Substitutions in a nanobody against Cytospin-A

The target is Cytospin-A from Clupeocephala: QDGFNMLLRRHGGSKRNSLLRWCQSRTQGYKNIDITNFSSSWADGLAFCAVYHSYLPSHISYSTLAPENKRENLGLAFKTGEAVGIGRTLTVEEMLRADGPNWQRVLGYVESIYRHFEM

The starting nanobody, numbered sequentially along the chain, is: QVQLVESGGGLVQAGGSLRLSCAASGLTSSIKAMGWFRQAPGKEREFVAAILRGGVAEYADSVKGRFTISRDNSKNTQYLQMNSLKPEDTAVYYCAANRRHQLRRESAYAYWGQGTQVTVSS

Predicted complex (target, then binder):
């Protein structure tokens, strides 16, 4: 976990670090959120839901979500993204793999959220 | 580059309805979201409702269920249908347009209309 975060900083440059800080800023104050990477921090789907809720609070009832309901959280997040035109490039199954989600794929999806709302 | 012109404001009794219109002209293909903000005397301007070009909309809690935002892409016009109006809805209503897909954040809106007065009497 810590080694992976160091790797991201080393290979991500200012762009990856800026995206991580953006995620942290958007989710400030949200329950059950601790975003430190682009892999395990996103596995339960709450981080995606919180980012989407910060822009579309009427479309996600964040206060009713629980970290143990990973499939439901991920499904809700990806469905919300599709509704506003963000391509569904991640699957629930790949996020729930036993060896964890692929960080490059999560980074790409989170970047697409950023580009959609901020650019 | 984008001009916004509001219409449809006026005086109405509590419980009544009004429909605001906002016509956009100029480089309208760059607009990704359109919305309404309102400002009552002595208060800060607040978000009311907004809609993405694709039709997804957000509403302030105070108006949800009473107001409906819509758009007519062929006329580059958005509408705010305001039903069950209350005296606390009295304000100048501003049409705004955003080049980003952000609906609620006032500072993201680059283009603003001059405003139209809505007055709701008891």
């Amino acid at each position: 976990q810590d080694g992976f975060n160091m790797l991201l900083r080393r290979h991500g440059g200012s762009k990856r670090n800026s995206l991580l800080r953006w995620c942290q800023s958007r989710t400030q104050g949200y329950k059950n959120i601790d975003i430190t990477n682009f892999s395990s921090s996103w596995a339960d789907g709450l981080a995606f839901c919180a980012v989407y809720h910060s822009y579309l609070p009427s479309h996600i009832s964040y206060s009713t979500l629980a970290p143990e309901n990973k499939r439901e959280n991920l499904g809700l997040a990806f469905k919300t993204g599709e509704a506003v035109g963000i391509g569904r490039t991640l699957t629930v199954e790949e996020m729930l793999r036993a060896d964890g989600p692929n960080w490059q794929r999560v980074l790409g999806y989170v970047e697409s959220i950023y580009r959609h709302f901020e650019m | 580059q984008v001009q916004l012109v509001e219409s449809g404001g006026g005086l109405v009794q509590a419980g009544g309805s009004l429909r605001l219109s906002c016509a956009a002209s100029g480089l309208t293909s760059s607009i990704k979201a359109m919305g309404w903000f309102r400002q009552a005397p002595g208060k800060e301007r607040e978000f009311v409702a907004a809609i993405l070009r694709g039709g997804v909309a957000e509403y302030a809690d105070s108006v949800k269920g009473r107001f409906t935002i819509s758009r007519d892409n062929s006329k580059n016009t958005q509408y705010l249908q305001m039903n069950s109006l209350k005296p606390e809805d009295t304000a100048v209503y501003y049409c705004a347009a955003n080049r980003r897909h952000q609906l609620r954040r006032e500072s993201a809106y680059a283009y603003w209309g001059q405003g139209t007065q809505v007055t709701v009497s008891s």

All structures and binding outcomes here are computed predictions rather than measurements.

1. Should E58L/R104G be made, recognition of the target is predicted to deteriorate sharply. In the starting binder, our baseline, Glu58 in CDR2 lies against target residues Leu56 through His59 and hydrogen bonds to Ser58, its backbone and His59. Binder Arg104 in CDR3 rests on target Pro57 and also bonds to Ser58. Leucine has no polar tip and glycine no side chain, so neither can supply those bonds. The mutant has no reliable bound structure, and either substitution could be responsible.

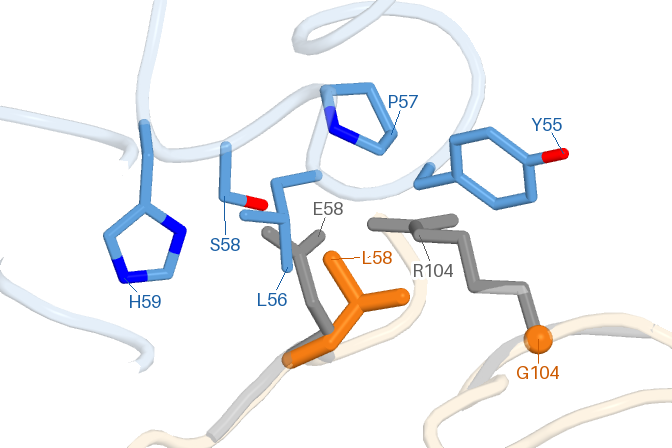
E58L/R104G overlaid on the baseline pose near target Tyr55 through His59, with old side chains gray, new ones orange and target residues blue. These views use one predicted model apiece and draw its polar contacts as dashes; some don't hold up in repeat predictions, and the text doesn't count them.

2. Bearing E58K/H101F, the binder is expected to bind much less strongly. Lysine replaces the hydrogen bond acceptors of binder Glu58 with a positively charged donor. In CDR3, His101 sits against target His116 and bonds to its backbone, which the nonpolar ring of phenylalanine cannot do. Polar contacts on separate patches are at risk together, and the loss cannot be assigned to either alone.

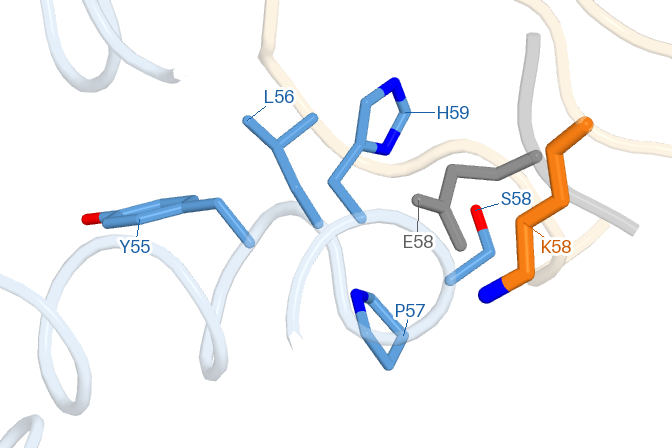
E58K beside target Tyr55, Leu56, Pro57, Ser58 and His59.

3. If I had to sum up the prediction for R100L, it'd be much worse. Arg100 in the binder's CDR3 leans on target Glu118, at the end of a helix. Leucine is shorter, branched and uncharged, and the mutant cannot be placed on the target with any certainty. My inference is that this acidic spot prefers a long, positive side chain.

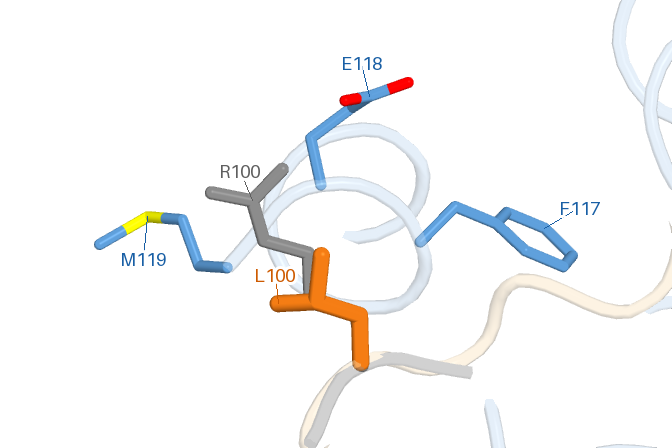
R100L overlaid on the baseline pose near target Phe117, Glu118 and Met119.

4. For R105K, predicted affinity comes back about flat. Binder Arg105 in CDR3 forms a salt bridge with target Glu118, but also sits near the like charge of target Arg26. Lysine makes no lasting contact with the target. Giving up the bridge apparently costs little, perhaps because the nearby repulsion offsets its value. The starting design remains the baseline.

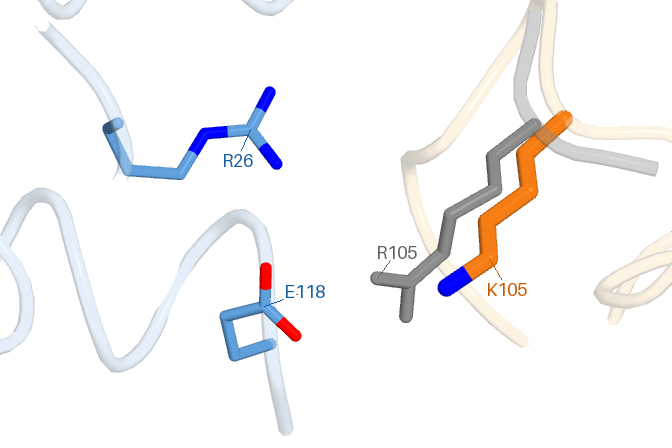
R105K with target Arg26 and Glu118.

5. In the event of V56I/H101N, affinity is predicted to increase. Binder Val56 in CDR2 touches target His59 and Val84, and the larger isoleucine keeps both while reaching Ala83. Binder Asn101 preserves histidine's contact and backbone hydrogen bond with target His116, and adds contact with Phe117. Elsewhere, Lys32 in CDR1 gains a hydrogen bond to the backbone of target Met119. Fuller packing with the polar anchor intact is a plausible explanation, though neither substitution can claim the credit alone. Both enter the baseline.

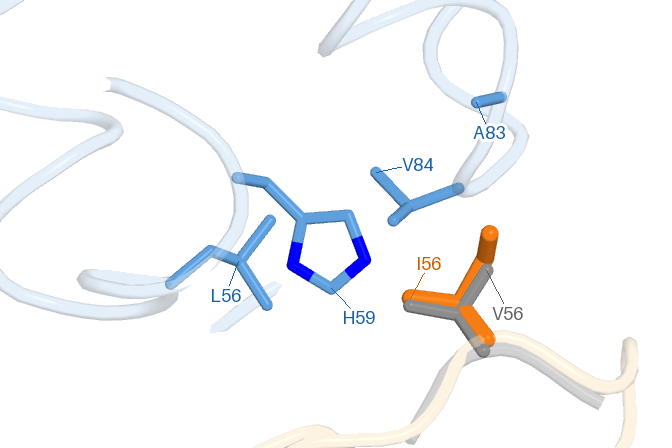
V56I among target Leu56, His59, Ala83 and Val84.

6. For R100L on this new baseline, the computed strength of binding shrinks drastically. Binder Arg100 now lies against target Met119 as well as Glu118. A methionine neighbour might seem to suit leucine, yet no dependable complex emerges. Seeing the same result in both backgrounds suggests that a short hydrocarbon cannot replace arginine's reach and charge.

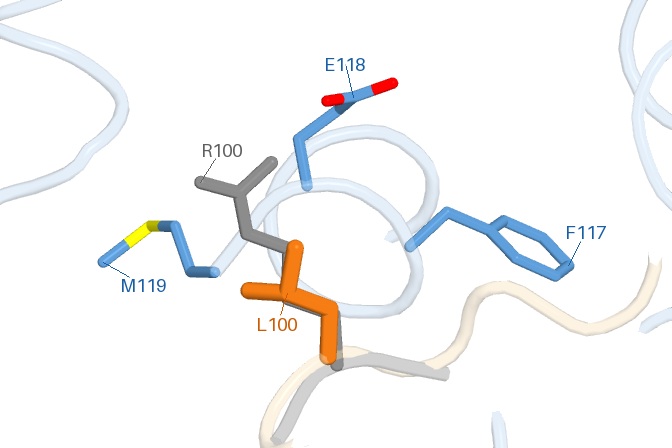
R100L superimposed on the baseline pose, with target Phe117, Glu118 and Met119.

7. Should R100Y be made, recognition is expected to fall off steeply. Tyrosine offers more length than leucine, a flat face and a hydroxyl that could in principle bond to target Glu118. Still, the mutant finds no convincing arrangement to replace arginine's contacts with target Glu118 and Met119. Size and a hydrogen bond donor seem insufficient, which points toward charge or flexibility.

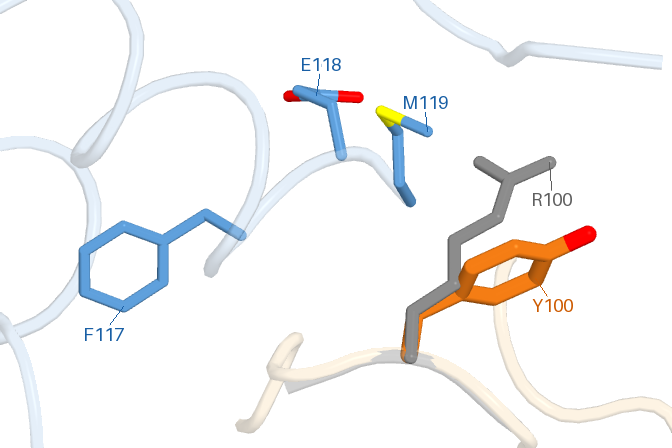
R100Y overlaid on the baseline pose beside target Phe117, Glu118 and Met119.

8. Bearing R99M/R105K, the binder is modelled to bind far less strongly. Both CDR3 arginines are marginal in this baseline: Arg99 grazes target Met119, and Arg105 now only brushes target Glu118. Neither replacement holds a contact, so direct interactions do not explain so large a drop. The earlier neutral result for R105K casts suspicion on R99M, perhaps through loop shape, but that result comes from a different background.

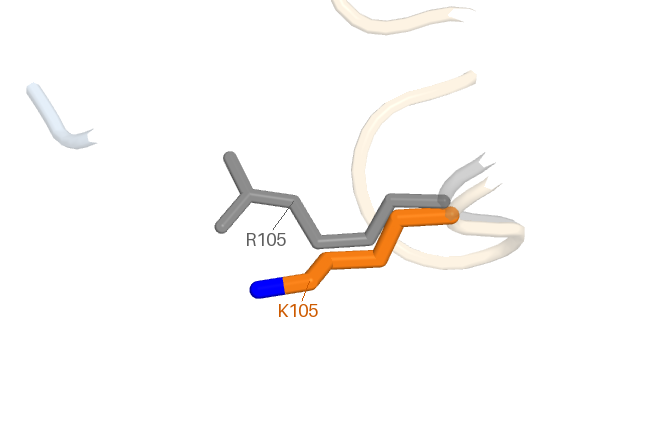
R105K, with the baseline binder laid onto the mutant's pose and no target residue near enough to draw.

9. My short verdict on the prediction for R104K is much worse. In this baseline, binder Arg104 simply rests against Pro57 in a target loop. Lysine retains the positive charge, but the mutant has no trustworthy docked position. Charge alone therefore seems inadequate here, and the slim lysine chain may cover the proline ring less well than arginine's broad end.

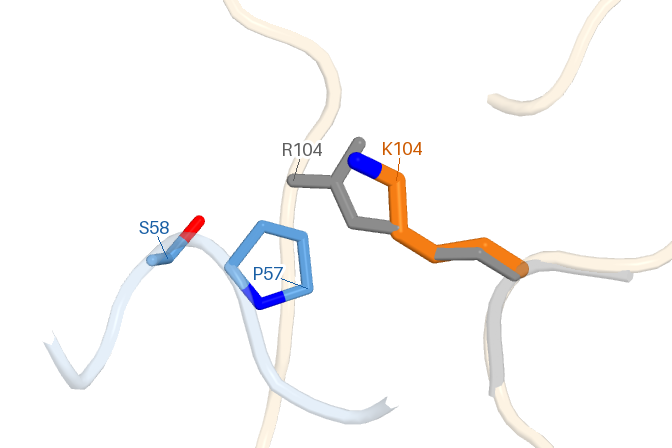
R104K overlaid on the baseline pose near target Pro57 and Ser58.

10. For A57L, predicted affinity comes back far down. Binder Ala57 in CDR2 only skims target His59, and with leucine there is no reliable complex to inspect, so the contacts say little about why. The position lies between binder Ile56 and Glu58, both of which engage the target, and extra bulk might disturb their placement.

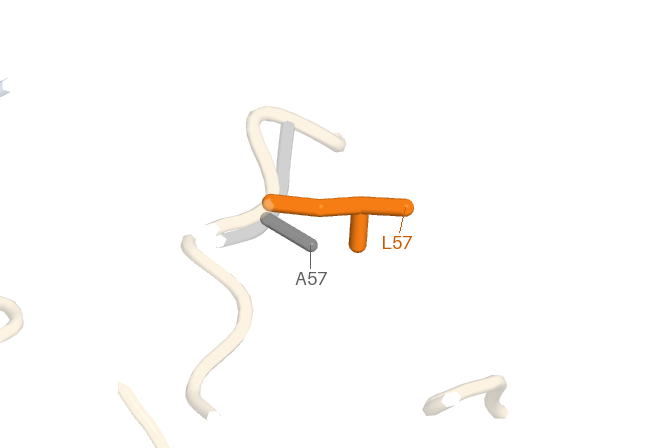
A57L overlaid on the baseline pose, with no target residue near enough to draw.

11. In the event of N101Q, affinity is expected to decrease greatly. Binder Asn101 bonds to the backbone of target His116 while nestling against His116 and Phe117. Glutamine carries the same amide one methylene farther out, and the mutant's placement becomes uncertain. A backbone partner in a helix has little freedom to move, so the extra length probably spoils the geometry.

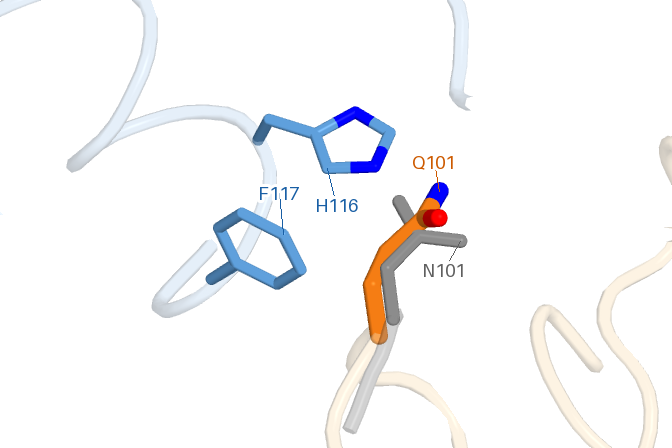
N101Q overlaid on the baseline pose beside target His116 and Phe117.

12. For the R105N mutant, the predicted strength of binding grows. Binder Arg105 has only a glancing contact with target Glu118, and asparagine has no persistent partner, so no new interaction accounts for the gain. Since lysine here is about neutral on the starting design, a shorter, uncharged residue may suit the loop better than either long cation. R105N is carried forward.

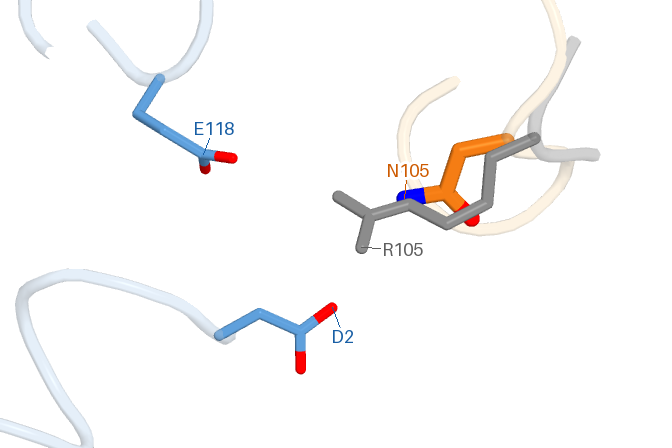
R105N with target Asp2 and Glu118.

13. Should R104L be made, recognition is predicted to improve. Binder Leu104 sits on target Pro57 just as arginine does, while binder Glu58 stops packing against target His59 but keeps its hydrogen bond there. A branched hydrocarbon plausibly covers the nonpolar proline ring without bringing a charge along. That reading also fits the poor showing of lysine, which is both narrow and charged. R104L joins the baseline.

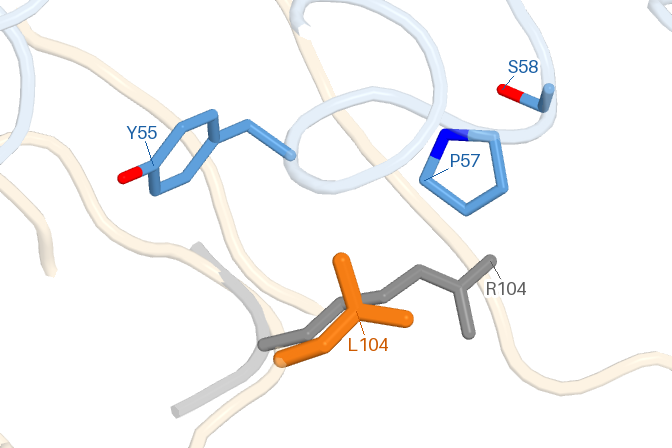
R104L beside target Tyr55, Pro57 and Ser58.

14. Bearing N101E, the binder is expected to hold the target far more weakly. No credible complex replaces the one in which binder Asn101 meets target His116 and Phe117. Glutamate has glutamine's extra length, adds a negative charge and cannot donate a hydrogen bond from its side chain. Because neutral glutamine also fares badly, shape may be explanation enough.

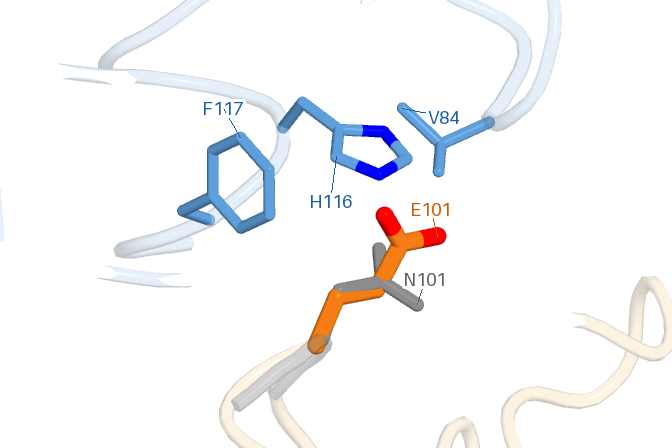
N101E overlaid on the baseline pose near target Val84, His116 and Phe117.

15. If I had to sum up L103Y, it'd be far worse in predicted binding. Binder Leu103 in CDR3 makes only faint contact with target Leu56, and the tyrosine mutant has no well-defined binding position. Losing such a light touch hardly explains the result. The larger, rigid ring might crowd the interface or shift the binder's neighbouring Gln102 and Leu104, but that is conjecture.

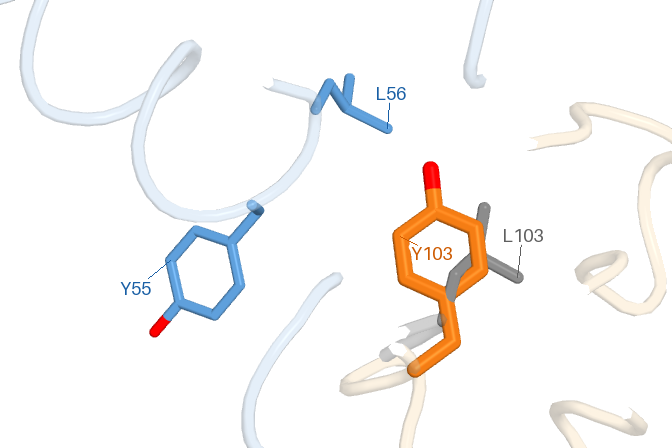
L103Y with target Tyr55 and Leu56.

16. For R100H, computed affinity comes back down. In the current baseline, binder Arg100 both lies against target Glu118 and forms a salt bridge with it. Histidine touches target Met119 instead and gives up the bridge, as one might expect of a shorter, mostly neutral side chain. The penalty is milder than those of leucine and tyrosine on earlier baselines, but all are consistent with a preference for a long cation.

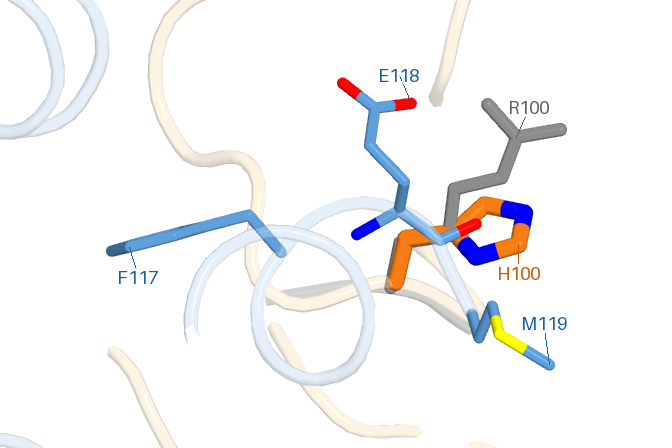
R100H beside target Phe117, Glu118 and Met119.

17. In the event of E58Q/N101M, affinity is predicted to drop heavily. Glutamine keeps the shape of binder Glu58 but removes its charge, which could weaken the hydrogen bonds to target Ser58 and His59. Methionine cannot reproduce the bond from binder Asn101 to the backbone of target His116. The mutant's bound structure is unresolved, and given how sensitive position 101 is, this says little about E58Q alone.

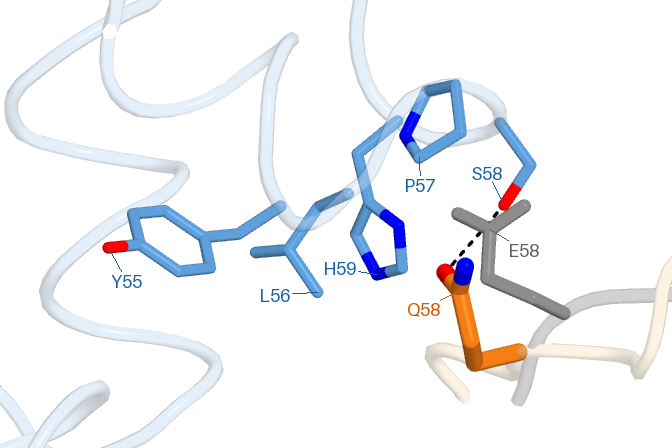
E58Q with target Tyr55, Leu56, Pro57, Ser58 and His59.

The best design overall is mutant 13, which carries V56I/H101N/R104L/R105N. It is predicted to bind far better than the starting nanobody, and its interface is modelled with confidence.

Its sequence is: QVQLVESGGGLVQAGGSLRLSCAASGLTSSIKAMGWFRQAPGKEREFVAAILRGGIAEYADSVKGRFTISRDNSKNTQYLQMNSLKPEDTAVYYCAANRRNQLLNESAYAYWGQGTQVTVSS

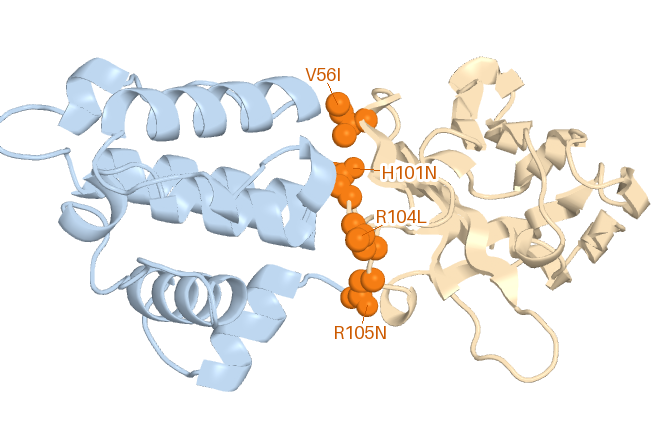
The whole final complex, with the target pale blue, the binder pale orange and the V56I/H101N/R104L/R105N side chains as orange spheres.

The predictions favor a binder that engages two patches. At the target's C-terminal end, they favor precisely placed polar groups: binder Arg100 pairs with target Glu118, a compact Asn101 bonds to the backbone of target His116, and Lys32 reaches the backbone of target Met119. Binder Gln102 bonds to target Glu118 and the Phe117 backbone while resting on Tyr55.

Around the target's Leu56 to His59 stretch and the nearby helix, they favor aliphatic side chains surrounding a polar anchor. Binder Leu104 covers target Pro57, Ile56 meets target His59, Ala83 and Val84, and Leu52 also touches that valine, while binder Glu58 hydrogen bonds to target Ser58 and His59. The case for binder Lys32, Leu52 and Gln102 rests on modelled contacts alone, and Glu58 is only ever changed alongside another residue. Binder position 105 needs no target contact and does best as asparagine among the residues tried.

On the binder, the predictions argue against replacing Arg100, putting a longer flexible side chain at 101, using lysine at 104, or adding bulk at 57 and 103, however lightly those last positions touch the target. Glu58 and Arg99 are also safest left as they are.